The target is a PAAR repeat-containing protein from Actinomycetota.

Target sequence: MSTLVKPGTRYKSTVCDTEVIIVKPASAAIDLRCGGHPVVQVGEEAPAGLTLDPAFSAGTPLGKRFADPESGLELLATKAGAGSLSIGDVPLPLKDAKPLPSSD

Starting nanobody sequence: QVQLQESGGGLVQAGGSLRLSCAASGNTSGIFFSGWYRQAPGKEREFVAGITSDGGTNYADSVKGRFTISRDNAKNTVYLQMNSLKPEDTAVYYCAVVKIISVRLGRAEFYWGQGTQVTVSS

Modelled complex:
């Protein structure tokens, strides 16, 4: 599920305590996830019955920035949580991290 | 593609130990998660233990304190040390990895081993 995120908007994980704020919006709608599941805006109801996906359990450290060079998205973690951030199935790297490898 | 070869399964008495190994071969670039799942007869496959590329580990509650996942990056091998085994641990154990397929499309895929039987007798 993809959404057009807005600067300054806050999103929360549906499966852990992670919250983020959008610093730079993506150029298009994106499938922002935490713990393997789409985030929701803070203040919206999360779907029931979801569980943290172990493949996306590396955690979200408080105060770190994350960026996706492909879409231009940048966000800041405002609450730490057990889930890790991703765009679709691909882990979202810390700002200025080396590019992620992909299958040939 | 990635091929996964499991070993170390077998029959063991309750209270015993086994060590499972999963060797990955082929194109292993882009793997960011490796783990073990299990499926007992008549039950759904369940997560057992996992390790992420940054070294973080996660365990199902039913195995915490008894099972330990570890990784040897030089050998592209993930291990599951299973101690204090119970009859309830009887299952087919599957090695799995998750590998980035396309950064542009936001896609990754699971790759699975064929499974190894672990049987714990009382």
């Amino acid at each position: 599920m993809s959404t057009l995120v807005k600067p300054g908007t806050r999103y929360k994980s549906t499966v852990c305590d992670t919250e983020v704020i959008i610093v730079k919006p993506a150029s298009a709608a994106i499938d922002l996830r935490c713990g393997g599941h789409p985030v929701v805006q803070v203040g919206e109801e999360a779907p029931a019955g979801l569980t943290l996906d172990p493949a996306f359990s590396a955690g979200t450290p408080l105060g770190k920035r994350f960026a996706d060079p492909e879409s231009g998205l940048e966000l800041l973690a405002t609450k730490a949580g057990a889930g890790s951030l991703s765009i679709g199935d691909v882990p979202l790297p810390l700002k200025d991290a080396k590019p992620l490898p992909s299958s040939d | 593609q990635v091929q996964l070869q499991e070993s170390g399964g077998g029959l063991v008495q309750a209270g015993g130990s086994l060590r499972l190994s999963c060797a990955a071969s082929g194109n292993t670039s882009g793997i960011f998660f490796s783990g073990w799942y299990r499926q007992a007869p008549g039950k759904e496959r369940e997560f057992v233990a996992g390790i992420t590329s940054d070294g973080g580990t996660n365990y199902a509650d039913s195995v915490k304190g008894r099972f330990t996942i570890s990784r040897d990056n030089a050998k592209n091998t993930v291990y599951l040390q299973m101690n204090s085994l119970k009859p309830e641990d009887t299952a087919v154990y599957y090695c799995a990895v998750v590998k980035i397929i396309s950064v542009r499309l936001g896609r990754a895929e699971f790759y699975w081993g064929q499974g190894t039987q672990v049987t714990v007798s009382s």

All structures and binding outcomes described here are computed, and none has been measured.

The change K99->L, in CDR3, yields a binder predicted to grip the target far less firmly than the starting design, which remains the parent. The lysine hydrogen-bonds to target S103, which a leucine side chain cannot do. The variant has no reliable modelled placement, so blaming the lost bond is an inference.

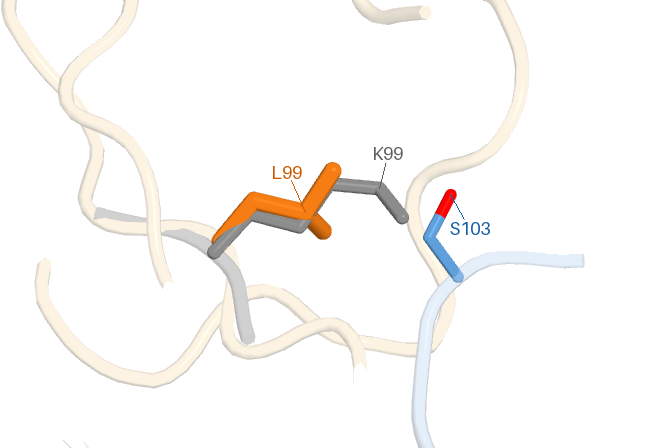
K99->L overlaid on the parent's pose near target S103, with the old side chain gray, the new one orange and target residues blue. The close-ups each come from a single predicted structure, whose polar contacts are dashed; some don't hold up in repeat predictions, and the text doesn't count them.

For G56->N, in CDR2, the computed verdict is inconsequential. Glycine has no lasting contact with the target, whereas asparagine rests against target A58. The added contact brings no evident benefit, and glycine stays.

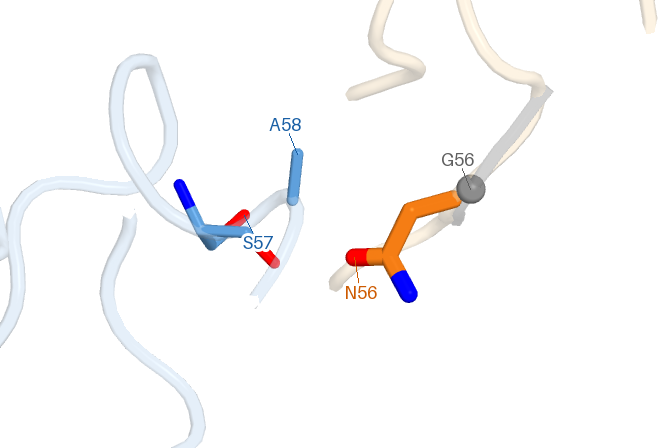
G56->N beside target S57 and A58.

The model reports greatly impaired binding for R107->L, in CDR3. The arginine only grazes target D89 and V90, yet the leucine variant cannot be placed with confidence. Losing a positive charge near the aspartate may matter, but such slight contacts do not explain so large an effect. Arginine is retained.

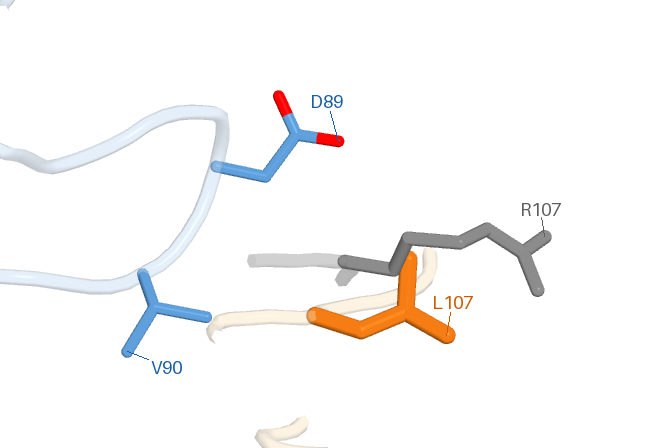
R107->L overlaid on the parent's pose near target D89 and V90.

Against the parent, S102->T in CDR3 is predicted to be far weaker. The binder's serine lies at the fringe of target V90 and S102, and no dependable pose emerges with threonine. Since the hydroxyl survives, the extra methyl may crowd the loop or alter its shape. The change is dropped.

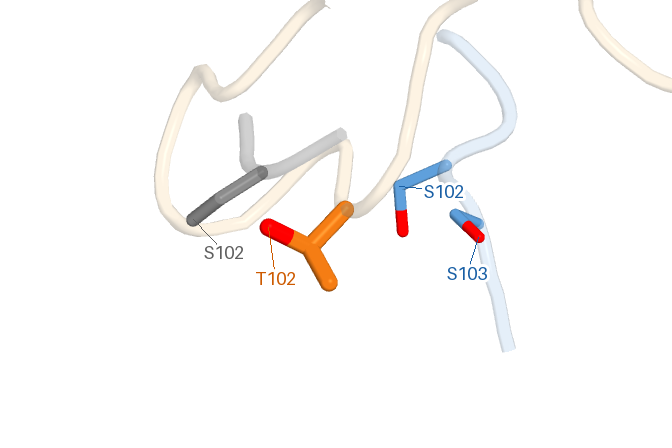
Binder S102->T overlaid on the parent's pose near target S102 and S103.

The neighbouring change I101->T is classed as strongly reducing predicted affinity. Isoleucine makes only glancing contact with target S102 and S103, and the smaller, more polar threonine leaves the binding geometry uncertain. The contacts offer no clear explanation, and the parent stands.

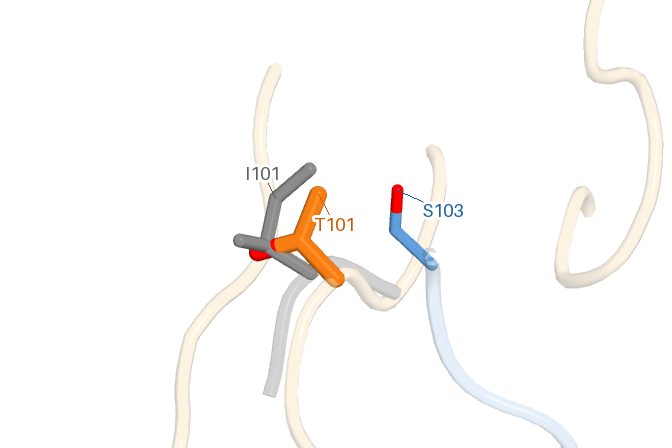
I101->T overlaid on the parent's pose near target S103.

D54->N, in CDR2, yields a binder expected to hold the target far more firmly than the parent does. Aspartate scarcely reaches target A58, whereas asparagine hydrogen-bonds to its backbone. An amide can donate a hydrogen bond where a carboxylate cannot, which plausibly accounts for the gain, although removing the charge may also help. Binder N58 loses its bond to target S57, but this variant becomes the parent.

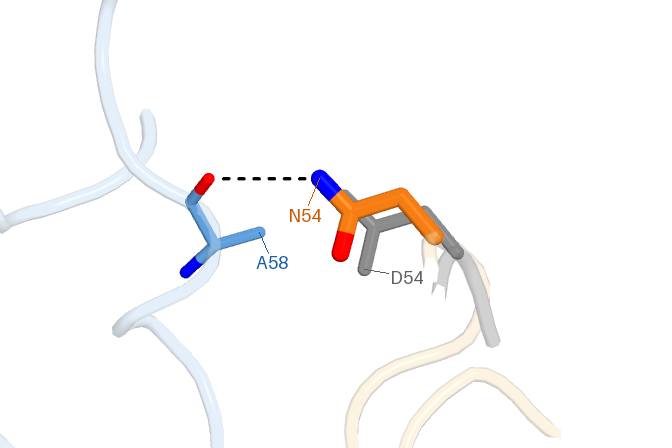
D54->N beside target A58.

The computed verdict on V98->L, in CDR3, is beneficial. Valine just brushes target A55, while the longer leucine settles against the ring of target F56, and binder N58 regains its bond to target S57. Better coverage of an aromatic surface is the likely advantage. The change is carried forward alongside N54.

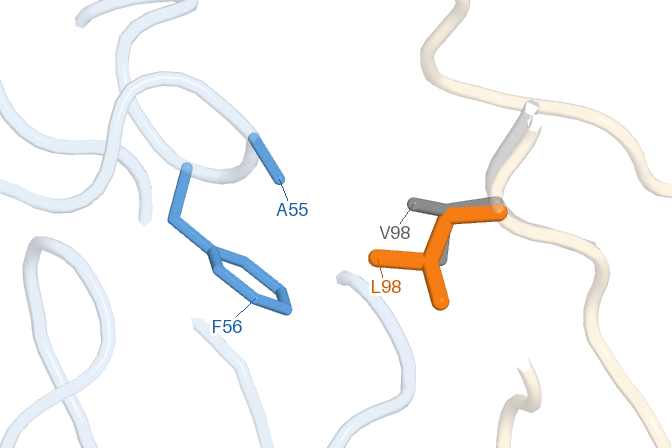
V98->L beside target A55 and F56.

For I100->D, in CDR3, modelled binding is severely impaired. Isoleucine lies against target V90 and P91, and with aspartate no trustworthy complex is obtained. A carboxylate would presumably have to shed water on this nonpolar patch without finding a polar partner. Isoleucine is kept.

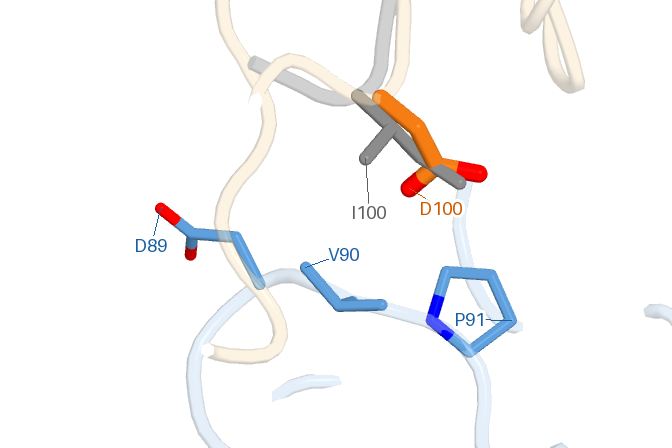
I100->D overlaid on the parent's pose near target D89, V90 and P91.

Relative to the parent, G106->R in CDR3 is predicted to bind more strongly. Glycine offers a main-chain hydrogen bond to the backbone of target D89. Arginine preserves it, adds a salt bridge to target D68 and lies along target E70 and I87. A long side chain with a positive tip appears well matched to this mix of acidic and aliphatic groups, and the variant becomes the parent.

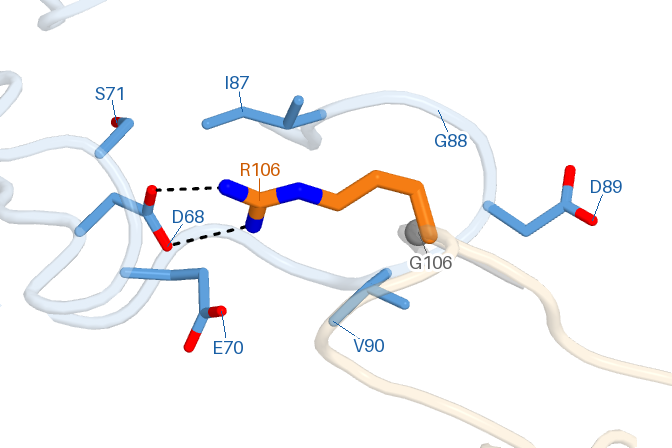
G106->R among target D68, E70, I87 and D89.

L105->T, also in CDR3, is classed as neutral for predicted affinity. Both side chains merely skim target D104, suggesting that little depends on this one. Binder I101 gains a backbone hydrogen bond to target S102 without shifting the outcome, and the change is not adopted.

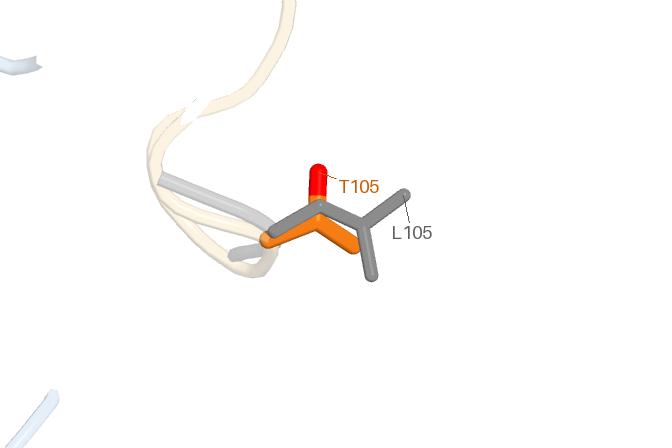
L105->T, with no target residue close enough to be drawn.

S102->M yields a binder predicted to grip less firmly than the parent. By this stage the CDR3 serine sits against target D104 and hydrogen-bonds to it. Methionine gives up that interaction for marginal contact with target V90 and S103. Together with the threonine result, this suggests a need for both compactness and a hydroxyl, and serine remains.

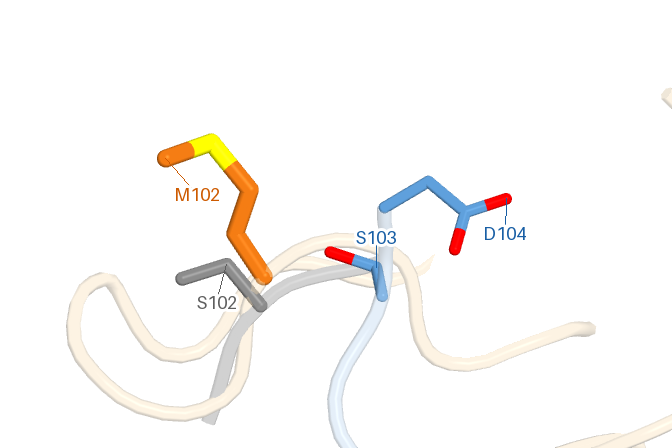
Binder S102->M beside target S103 and D104.

For L98->W, the modelled verdict is detrimental. The indole leans on target D89 instead of target F56, leucine's partner. Elsewhere, binder I101 gains a backbone hydrogen bond to target S102, while binder V103 loses contact with that residue. Valine thus seems too short for the phenylalanine and tryptophan too bulky. Leucine is retained.

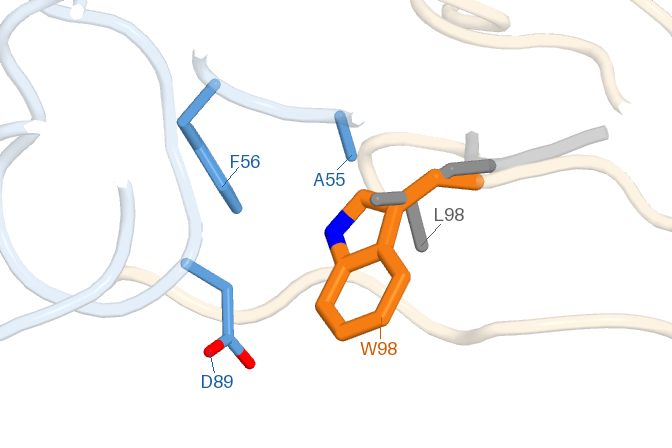
L98->W near target A55, F56 and D89.

The model reports essentially unaltered binding for G30->K, in CDR1. Glycine lies just within reach of target P101, and lysine finds no stable partner. Binder S102 loses its hydrogen bond and contact with target D104, and binder V103 parts from target S102, so these interactions are apparently not always decisive. The parent is unchanged.

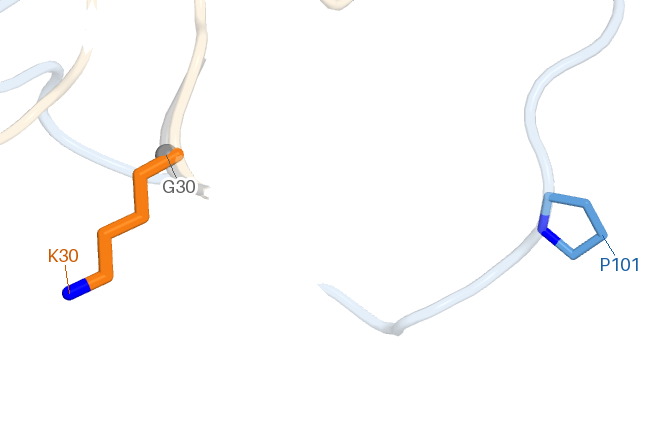
G30->K near target P101.

Set against the parent, R106->S is predicted to be weaker. Serine keeps the backbone bond to target D89 and still meets target I87, but the salt bridge to target D68 and the contact with target E70 disappear. Binder S102 also sits less closely against target D104. The result supports the inference that arginine's value lies in reaching the acidic residues, and it stays.

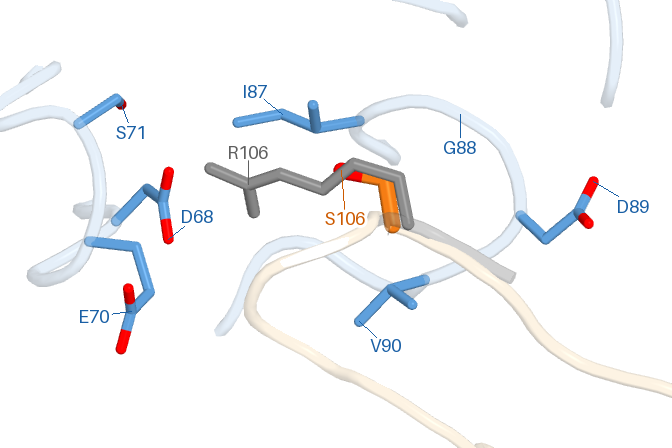
R106->S among target D68, E70, I87 and D89.

F32->W, in CDR1, is classed as sharply lowering predicted affinity. Phenylalanine nestles against target F56 and P91, and tryptophan keeps both while adding target A55. However, binder N54 loses its bond to the backbone of target A58, and binder V103 its contact with target S102. The larger ring probably displaces other parts of the interface, and it is not kept.

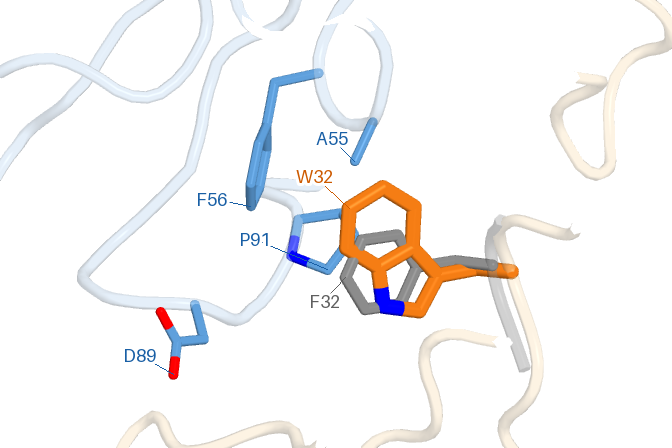
F32->W near target A55, F56 and P91.

N58->I, in CDR2, yields a binder expected to grip about as firmly as the parent. A hydrogen bond to target S57 is exchanged for nonpolar contact with target P54. The two may be of similar worth, or neither may contribute much. Asparagine remains.

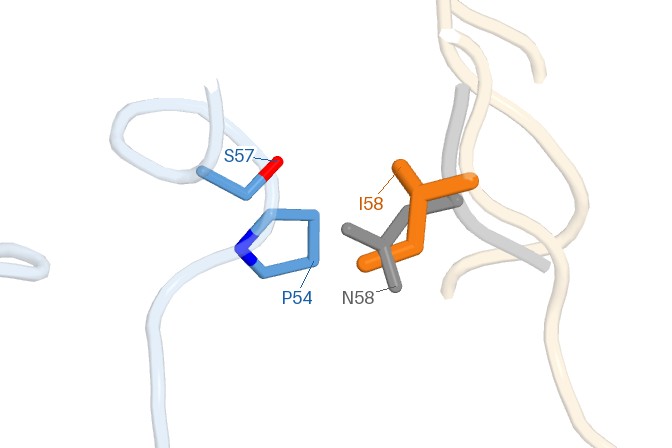
N58->I beside target P54 and S57.

The computed verdict on I101->S is inconsequential, and isoleucine is kept. In the parent, this CDR3 residue hydrogen-bonds through its backbone to target S103, whereas serine pairs with the backbone of target D104. Main-chain bonding could explain the tolerance, but not the earlier large loss with threonine. That change was made in a different parent, so the context may matter.

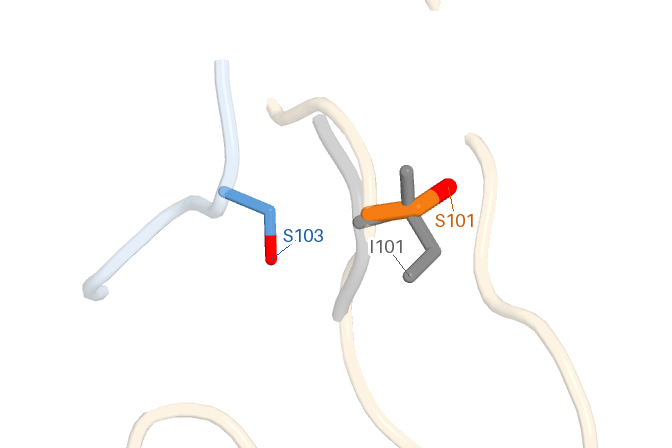
I101->S beside target S103.

For T52->I, in CDR2, the model reports impaired binding. Threonine rests on target A58, while isoleucine spreads across target A55, S57 and A58, and binder N58 gains contact with target P54. The broader contact does not explain the decline, though a larger side chain lacking the hydroxyl may suit this partly polar loop less well. Threonine stays.

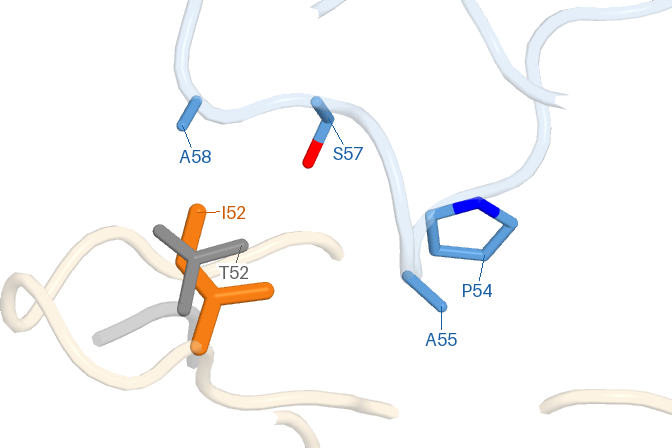
T52->I near target P54, A55, S57 and A58.

The best design overall carries D54->N, V98->L and G106->R. It is predicted to bind far better than the starting nanobody, and its interface is modelled with confidence.

Final sequence: QVQLQESGGGLVQAGGSLRLSCAASGNTSGIFFSGWYRQAPGKEREFVAGITSNGGTNYADSVKGRFTISRDNAKNTVYLQMNSLKPEDTAVYYCAVLKIISVRLRRAEFYWGQGTQVTVSS

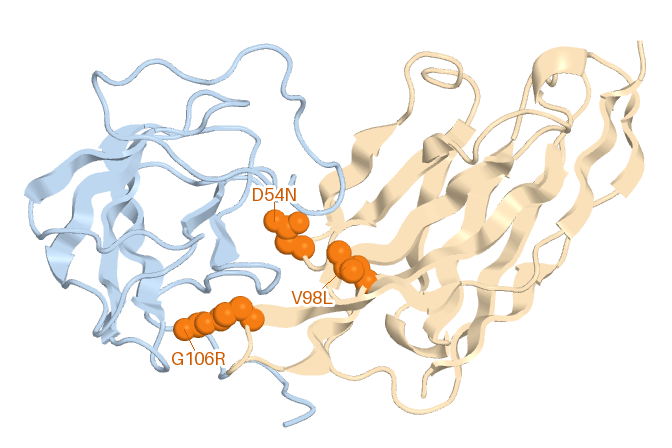
The final complex, with the target pale blue, the binder pale orange and the side chains from D54->N, V98->L and G106->R as orange spheres.

The predictions favor a binder that covers the target's nonpolar patches with hydrophobic side chains of fitting size. Binder F32 and L98 share target F56, F32 also meets target P91, and binder I100 covers target V90, P91 and L100. Binder F33 and F47 sit against target P54, although neither was varied. Around target A58, the preference is for modest polar residues, with threonine at binder position 52 and a neutral hydrogen-bond donor at 54.

Toward the acidic target residues D68 and E70, the predictions favor a long, positive side chain at binder position 106, accompanied in the final model by an untested salt bridge from binder R104 to target E70. Along the target's C-terminal tail, they favor binder K99 bonding to target S103 and a compact serine at binder position 102 beside target D104. Binder R107 is best retained despite its slight contact, and position 101 warrants caution, whereas positions 30, 56, 58 and 105 each tolerate the one substitution tried. The changes to avoid in the binder are a negative charge at 54 or 100, tryptophan at 32 or 98, and nonpolar replacements at 52, 99, 102 or 107, even where they enlarge the modelled contact.